Nanobody design against a Paenibacillus Hpt domain-containing protein

The target is an Hpt domain-containing protein from an unclassified Paenibacillus, possibly just one domain of it.

Target sequence: MWGNKTELYHRILRLFVQNHAETAVKIREALQADDIKKAILLVHTLKGIASNIGAIDISSSAYVLQVAMDETILDSQSNYEQLESKLTEVNRKLEGVLAAIDNYMR

Starting nanobody, numbered sequentially along the chain: QVQLQESGGGLVQAGGSLRLSCAASAADFSAYRVGWYRQAPGKERAAAAAASSNGYTRAADSVKGRFTISRDNAKNTVYLQMNSLKPEDTAVYYCAAGLGFRYPFTYWGQGTQVTVSS

The predicted pose of the binder on its target:
Amino acid sequence: MWGNKTELYHRILRLFVQNHAETAVKIREALQADDIKKAILLVHTLKGIASNIGAIDISSSAYVLQVAMDETILDSQSNYEQLESKLTEVNRKLEGVLAAIDNYMR
Amino acid sequence: QVQLQESGGGLVQAGGSLRLSCAASAADFSAYRVGWYRQAPGKERAAAAAASSNGYTRAADSVKGRFTISRDNAKNTVYLQMNSLKPEDTAVYYCAAGLGFRYPFTYWGQGTQVTVSS
């Protein structure tokens, strides 16, 4: 029963892929419904898990989006373009990491 | 269409409390983001507090810890509980509503005056 560290790491990466492949879609749907609690929960979860697997660029971008969602709730004018731009950046980085994990796990 | 009517304004001494109410006429009030804004004489309208459709709330830094927004979807009503009032809180207070993210605050009430005397 030796060498179980690699298997644990691979399991963590598989769970990340399984659970976060559609995270940007879920966040957008929550924002469109004005379900800010759900949107923040999704972003916060992504931030934490991305940090745990070393995807620091995702974690940093998720934090920026989280702060923007919280701050803009007081705005009387639309901040749709700002929030959509930040969500698109998170999704681009997420897609890049998901592809890298898939290649690594061949 | 949404119509909003504020009530509960008035004269209060510094350190006192006041509760504003906003009655909304809306078919699906629970779907709306709601907020309270205020405008002092000669100043721009500024946010006091807002609540998302599912009750995520935030207060402006200037009133944080003193003002609390709440909503009662069964009564189509939004409240602003104002505690520890200061003369600088003197303003016309407006209720606002919108469909959130894309259309944050499209509908506005007529306002209710709050005057805080020292």
């Amino acid at each position: 029963m030796w060498g179980n560290k690699t298997e644990l790491y691979h399991r963590i990466l598989r769970l990340f892929v399984q659970n976060h492949a559609e995270t940007a879609v879920k966040i957008r749907e929550a924002l469109q419904a004005d379900d800010i609690k759900k949107a923040i929960l999704l972003v916060h979860t992504l931030k934490g898990i991305a940090s745990n697997i070393g995807a620091i660029d995702i974690s940093s971008s998720a934090y920026v989006l989280q702060v923007a969602m919280d701050e803009t709730i007081l705005d009387s004018q639309s901040n749709y373009e700002q929030l959509e731009s930040k969500l698109t950046e998170v999704n681009r980085k997420l897609e890049g990491v998901l592809a890298a994990i898939d290649n690594y796990m061949r | 269409q949404v119509q909003l009517q504020e009530s509960g304004g008035g004269l209060v001494q510094a350190g006192g409390s006041l509760r504003l109410s906003c009655a909304a006429s809306a078919a699906d009030f629970s779907a709306y983001r709601v907020g309270w804004y205020r405008q002092a004489p000669g100043k721009e309208r500024a946010a006091a507090a807002a609540a998302s459709s599912n009750g995520y709330t935030r207060a402006a830094d200037s009133v944080k810890g003193r003002f609390t927004i709440s909503r009662d979807n069964a009564k189509n009503t939004v409240y602003l509980q104002m505690n520890s009032l200061k003369p600088e809180d003197t303003a016309v207070y407006y209720c606002a509503a919108g469909l959130g993210f894309r259309y944050p605050f499209t509908y506005w009430g007529q306002g209710t005056q709050v005057t805080v005397s020292s």

Every structure and outcome here is a computed prediction, not a laboratory measurement.

The first step puts threonine in place of Gly55 and valine in place of Tyr56, both in the binder's CDR2. Provided these edits are present, the binder's hold on the target is predicted to loosen sharply. Tyr56 lies against the target's Ile36, Lys37, Ile40 and Ile73 and hydrogen-bonds to its Asp70, while Gly55 only grazes the target's Lys37. The variant cannot be placed reliably on the target. Losing the ring is a plausible cause, but threonine could also strain the loop. The starting design stays.

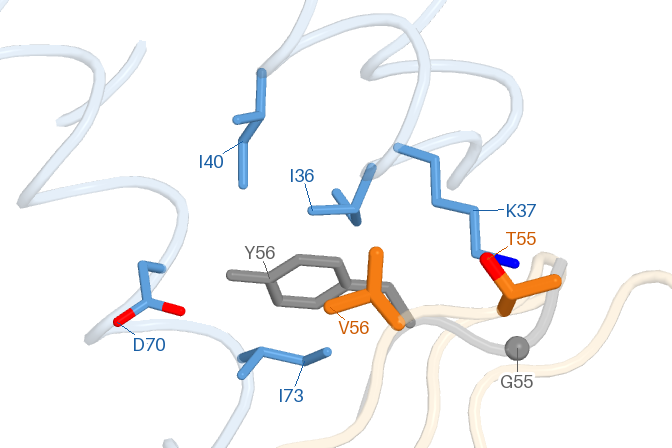
Thr55 and Val56 laid onto the earlier pose near the target's Ile36, Lys37, Ile40, Asp70 and Ile73, with old side chains gray, new ones orange and target residues blue. Throughout, dashed lines are the polar contacts of just the one model drawn; the description keeps to bonds found in a majority of the models.

Histidine in place of Arg58, also in CDR2, may render the binder more potent than the starting design, according to the prediction. Arginine touches the target's Asp70, Glu71 and Leu74 and forms a salt bridge with Asp70; histidine touches only Asp70 and Leu74. Elsewhere, the binder's Arg33 gives up its salt bridge with the target's Asp34 and its packing against Ile73, but gains a hydrogen bond to Ser76. The binder's Phe101 newly reaches the target's Asp34 and Ile36. A shorter side chain at 58 may let the interface settle differently. His58 is carried forward.

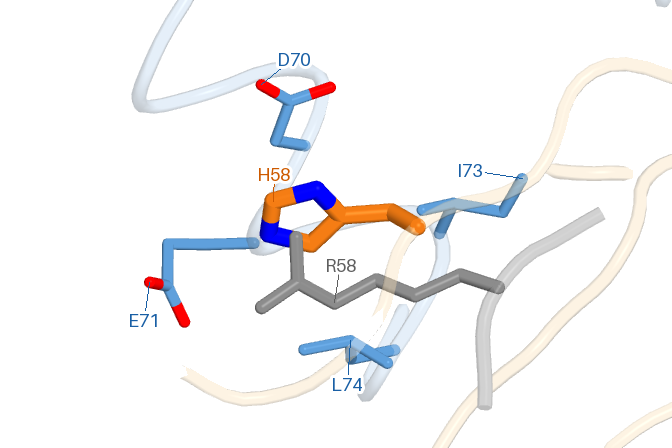
Histidine in place of Arg58, with the target's Asp70, Glu71, Ile73 and Leu74.

The binder bearing aspartate in place of Asn54, in CDR2, is predicted to outperform the best design so far. Asparagine hydrogen-bonds to the target's Asp35 and contacts its Lys37. Aspartate stays against Lys37, adds contact with the target's Ile36 and hydrogen-bonds to the backbone of both. Exposed backbone NH groups at the start of a helix suit a carboxylate, which probably outweighs the like charge of Asp35 nearby. The binder's Ser52 and Ser53 also gain contacts, with the target's Ile36 and Asp34 respectively. Asp54 is kept.

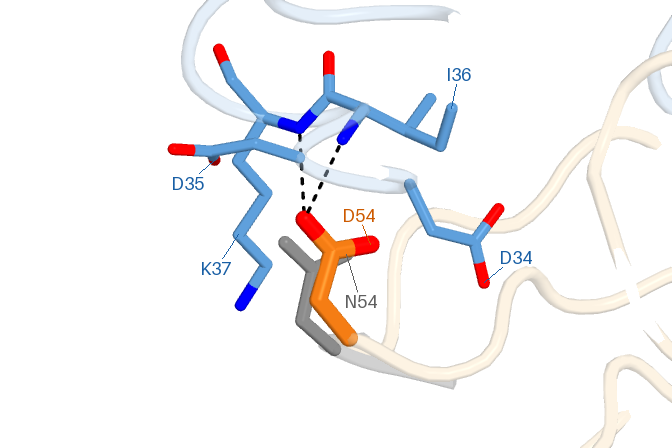
Aspartate in place of Asn54, with the target's Asp34, Asp35, Ile36 and Lys37.

Carrying tyrosine in place of Ser52 and arginine in place of Tyr56, the binder is expected to bind far worse than the best design so far. Small Ser52 sits against the target's Ile36, and Tyr56 covers the target's isoleucine patch while bonding to Asp70. No trustworthy pose emerges for the variant. A ring at 52 may crowd the interface, and arginine may be a poor cover for isoleucines, but their effects cannot be separated. Both are dropped.

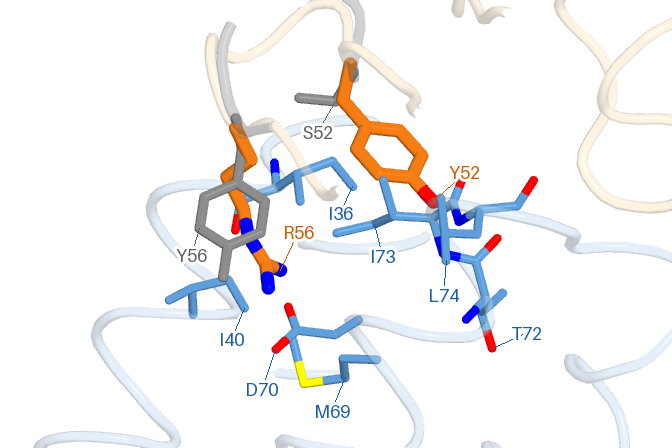
Tyr52 and Arg56 laid onto the earlier pose, with the target's Ile36, Ile40, Asp70 and Ile73.

Once isoleucine is in place of Phe101, in CDR3, the binder is predicted to grip about as tightly as the best design so far. Phenylalanine touches the target's Leu31, Ile36, Thr72, Ile73, Tyr80 and Leu83. Isoleucine retains Ile36, Thr72 and Ile73, along with a backbone hydrogen bond to the target's Asp34, suggesting that the ring's extra reach adds little. Phe101 stays.

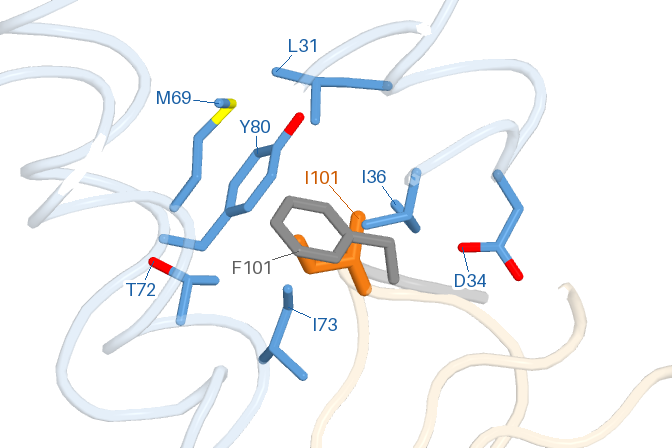
Isoleucine in place of Phe101, with the target's Leu31, Asp34, Ile36, Thr72, Ile73 and Tyr80.

The next step puts valine in place of His58 and, in CDR3, leucine in place of Phe105. Against the target, this variant is predicted to perform better than the best design so far. Valine keeps histidine's contacts with the target's Asp70 and Leu74 and adds Ile73, a natural partner for a nonpolar side chain. Phe105 only brushes the target's Leu74, whereas leucine rests on its Ser76 and forms a backbone-to-backbone hydrogen bond there.

The binder's Tyr103 loses its backbone bond to that serine, but the binder's Tyr37 now leans on it, and Arg33 and Phe101 gain hydrogen bonds to the target's Asp75 and Ser78 respectively. Neither edit can be credited alone, and both are carried forward.

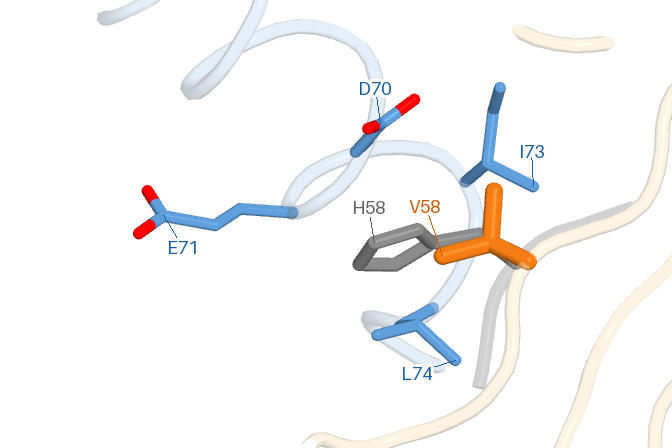
Valine in place of His58, with the target's Asp70, Glu71, Ile73 and Leu74.

Provided aspartate is in place of Arg33, in CDR1, the binder's hold is predicted to weaken greatly. Arginine hydrogen-bonds to the backbone of the target's Ile73, Asp75 and Ser76. Aspartate makes no lasting contact, and the bond between the binder's Ser53 and the target's Asp34 also goes. A short, negative side chain presumably can neither reach those carbonyl oxygens nor donate hydrogen bonds to them. Arg33 stays.

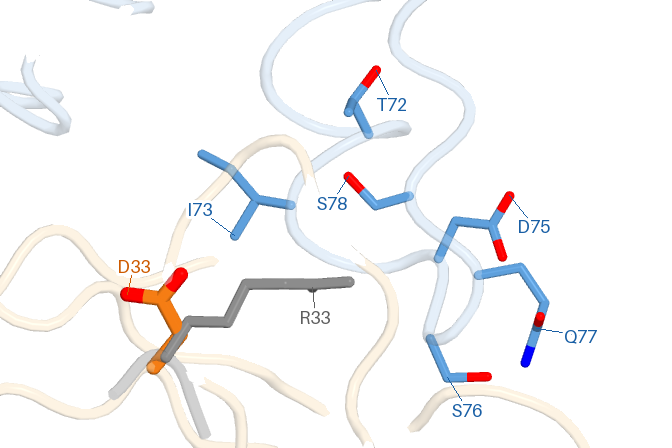
Aspartate in place of Arg33, with the target's Ile73, Asp75 and Ser76.

Isoleucine in place of Phe101, together with glutamate in place of Arg102, may leave the binder's predicted potency level with the best design so far. Isoleucine touches less of the target but keeps Ile36 and Thr72 and gains a backbone bond with Tyr80. Arg102 lies against the target's Gln32 and Tyr80; glutamate instead bonds through its backbone to the target's Asn79. The binder's Arg33 loses its bond to the target's Asp75. This part of CDR3 seems able to trade contacts, and neither edit is kept.

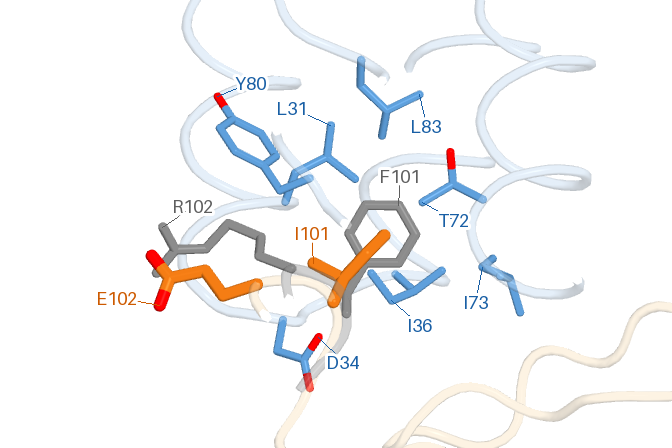
Ile101 and Glu102, with the target's Leu31, Ile36, Thr72, Ile73 and Tyr80.

The binder bearing glycine in place of Tyr56 is predicted to underperform the best design so far by a wide margin. The ring's contacts with the target's Ile36, Ile40 and Ile73 vanish, as does its hydrogen bond to Asp70, leaving only a faint touch on Lys37. The binder's Asp54 gains contact with the target's Asp35. This single edit shows that Tyr56 matters in itself, and suggests that its loss contributes to the poor results of the valine and arginine variants. Tyr56 stays.

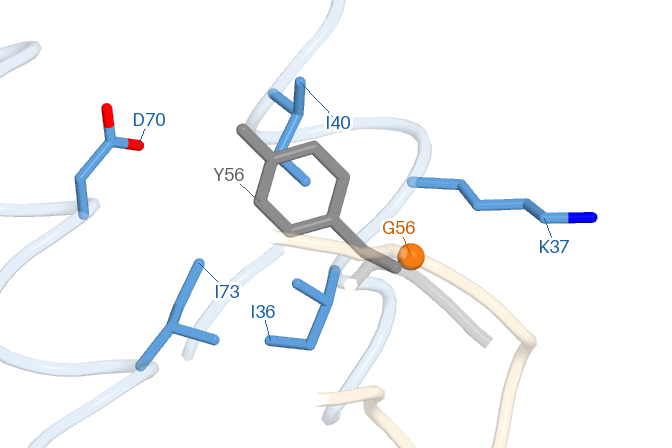
Glycine in place of Tyr56, with the target's Ile36, Lys37, Ile40, Asp70 and Ile73.

Carrying aspartate in place of Ala59, in CDR2, the binder is expected to bind like the best design so far. Both residues only skim the target's Leu74, so the charge probably lies too far out to matter. The edit is not kept.

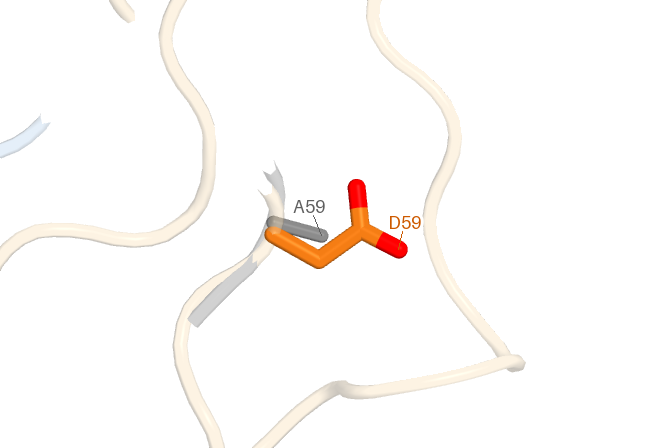
Aspartate in place of Ala59, with no target residue close enough to be drawn.

Once leucine is in place of Phe101 and tyrosine in place of Pro104, the predicted grip is about as tight as that of the best design so far. Leucine loses the target's Leu31 and Leu83 but holds Ile36, Thr72, Ile73 and Tyr80, with backbone bonds to Asp34 and Ser78 intact. Tyrosine meets the target's Gln77 just as proline does, so its bulk finds no new partner. Neither edit is kept.

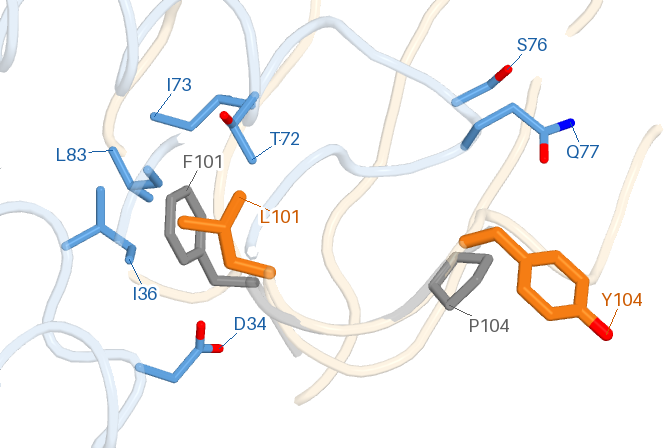
Leu101 and Tyr104, with the target's Ile36, Thr72, Ile73 and Gln77.

Against the target, the variant with only leucine in place of Phe101 is predicted to perform on par with the best design so far. Again the target's Leu31 and Leu83 drop out of contact while the rest remain. Like isoleucine, leucine suggests that this site accepts a sizeable hydrophobic side chain without needing a ring. Phe101 stays.

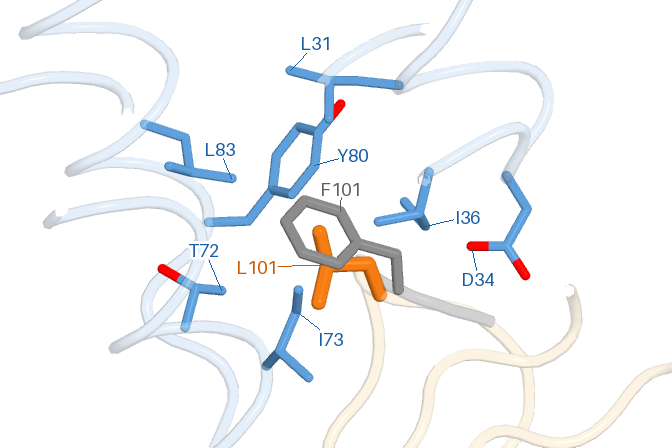
Leucine in place of Phe101, with the target's Leu31, Ile36, Thr72, Ile73, Tyr80 and Leu83.

Provided arginine is in place of Ser53, in CDR2, the binder's hold is expected to stay much the same. Serine hydrogen-bonds to the target's Asp34; arginine lies against it without forming a salt bridge, which may be why the opposite charge brings no gain. The binder's Arg102 also loses touch with the target's Gln32. The edit is dropped.

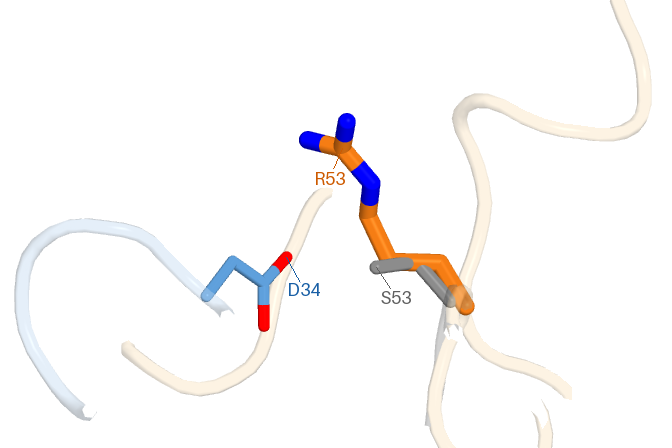
Arginine in place of Ser53, with the target's Asp34.

Valine in place of Ser53 may render the binder about as potent as the best design so far, by prediction. It too swaps the hydrogen bond to the target's Asp34 for simple contact, while the binder's Asp54 comes against the target's Asp35. Serine's bond appears dispensable, but with nothing gained, Ser53 stays.

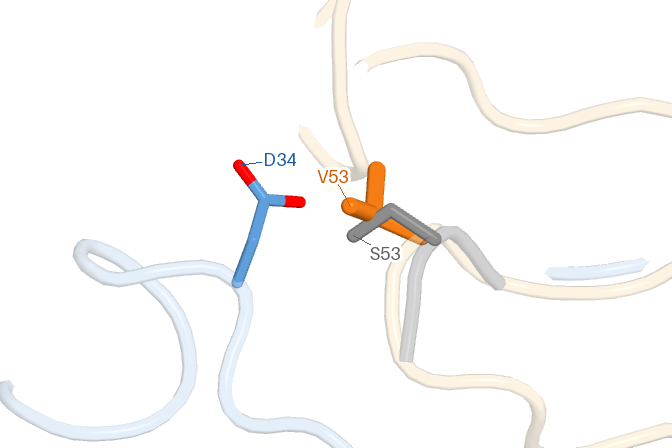
Valine in place of Ser53, with the target's Asp34.

The binder bearing glutamate in place of Pro104 is predicted to perform like the best design so far. Glutamate rests against the target's Gln77, as proline and tyrosine do, so this contact seems indifferent to side-chain chemistry. Pro104 stays.

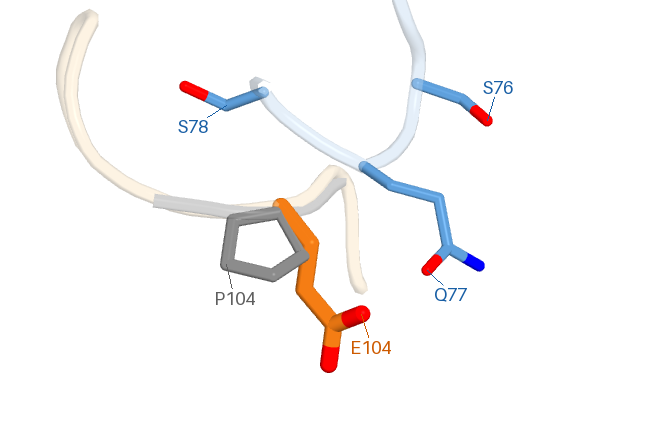
Glutamate in place of Pro104, with the target's Ser76, Gln77 and Ser78.

Carrying tyrosine in place of Ala31, in CDR1, the binder is expected to bind much as the best design so far does. Alanine only just reaches the target's Asp34, and tyrosine finds no consistent partner, probably remaining outside the interface. The edit is not kept.

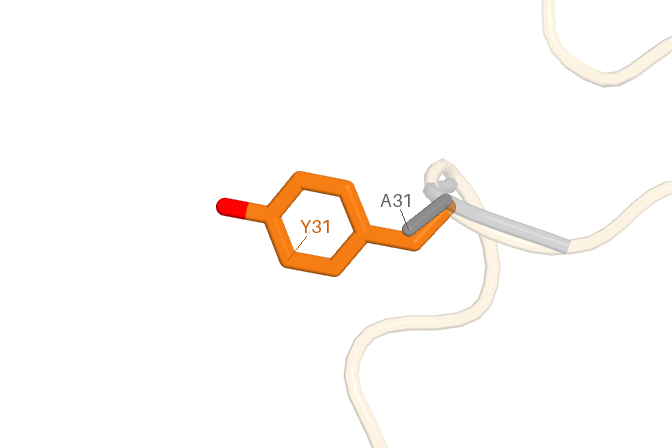
Tyrosine in place of Ala31, with no target residue close enough to be drawn.

Once histidine is in place of Tyr103, in CDR3, the binder is predicted to grip about as tightly as the best design so far. Either ring makes only glancing contact with the target's Ser78, leaving little to gain or lose. Tyr103 stays.

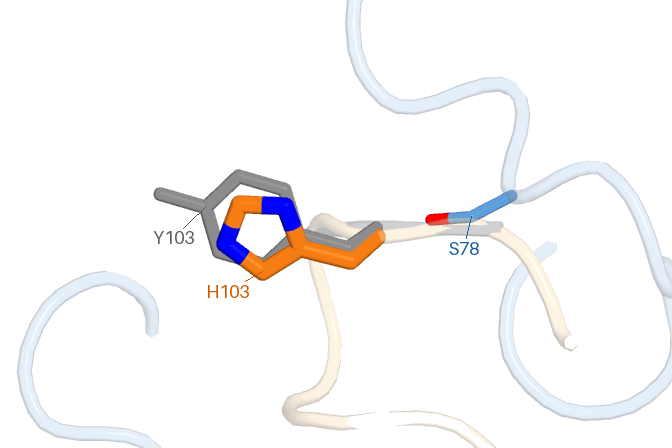
Histidine in place of Tyr103, with the target's Ser78.

Against the target, the variant with leucine in place of Phe101 and glutamate in place of Arg102 is predicted to perform on par with the best design so far. Leucine keeps the target's Ile36, Thr72, Ile73 and Tyr80, though Leu31, Leu83 and the backbone bonds to Asp34 and Ser78 are lost. Glutamate keeps the target's Tyr80 but not Gln32, and the binder's Arg33 loses its bond to the target's Asp75. The contacts do not explain why these losses cost so little. Neither edit is kept.

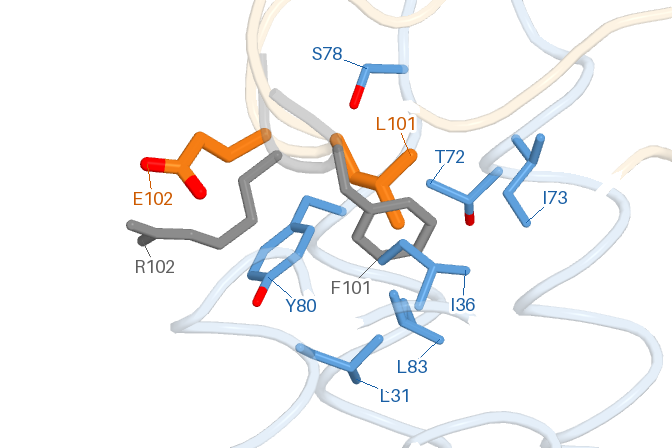
Leu101 and Glu102, with the target's Ile36, Thr72, Ile73, Ser78 and Tyr80.

The best design overall has aspartate in place of Asn54, valine in place of Arg58 and leucine in place of Phe105. It is predicted to bind far better than the starting design, and its interface is modelled with confidence.

Final sequence: QVQLQESGGGLVQAGGSLRLSCAASAADFSAYRVGWYRQAPGKERAAAAAASSDGYTVAADSVKGRFTISRDNAKNTVYLQMNSLKPEDTAVYYCAAGLGFRYPLTYWGQGTQVTVSS

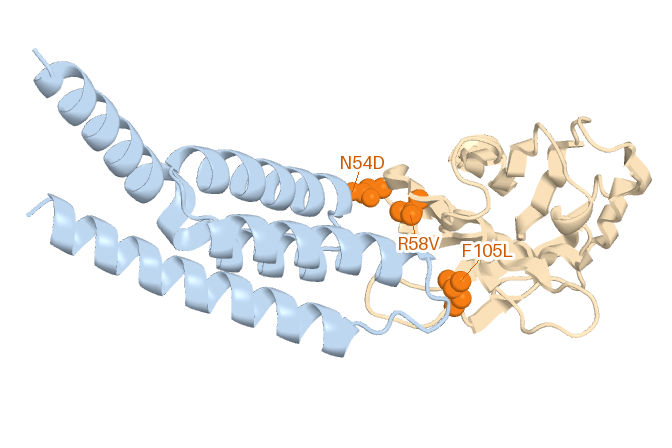
The whole final complex, with the target pale blue, the binder pale orange and the side chains that differ from the start as orange spheres.

For this target, the predictions favor a binder with tyrosine at 56, covering the target's Ile36, Ile40 and Ile73 and bonding to Asp70, and arginine at 33, bonding to the target's backbone at Ile73, Asp75 and Ser76. They prefer aspartate at binder position 54, facing the backbone of the target's Ile36 and Lys37, and a side chain more compact than arginine at 58, beside the target's Leu74. Valine there does best, though only tested together with leucine at 105, which meets the target's Ser76.

At binder position 101, phenylalanine, leucine and isoleucine serve about equally as hydrophobic partners for the target's Ile36 and Thr72. Positions 31, 53, 59 and 102 to 104 tolerate the edits tried without gain. The predictions argue against replacing Tyr56 or making position 33 acidic, and threonine at 55 and tyrosine at 52 remain doubtful, since each appears only alongside the loss of Tyr56.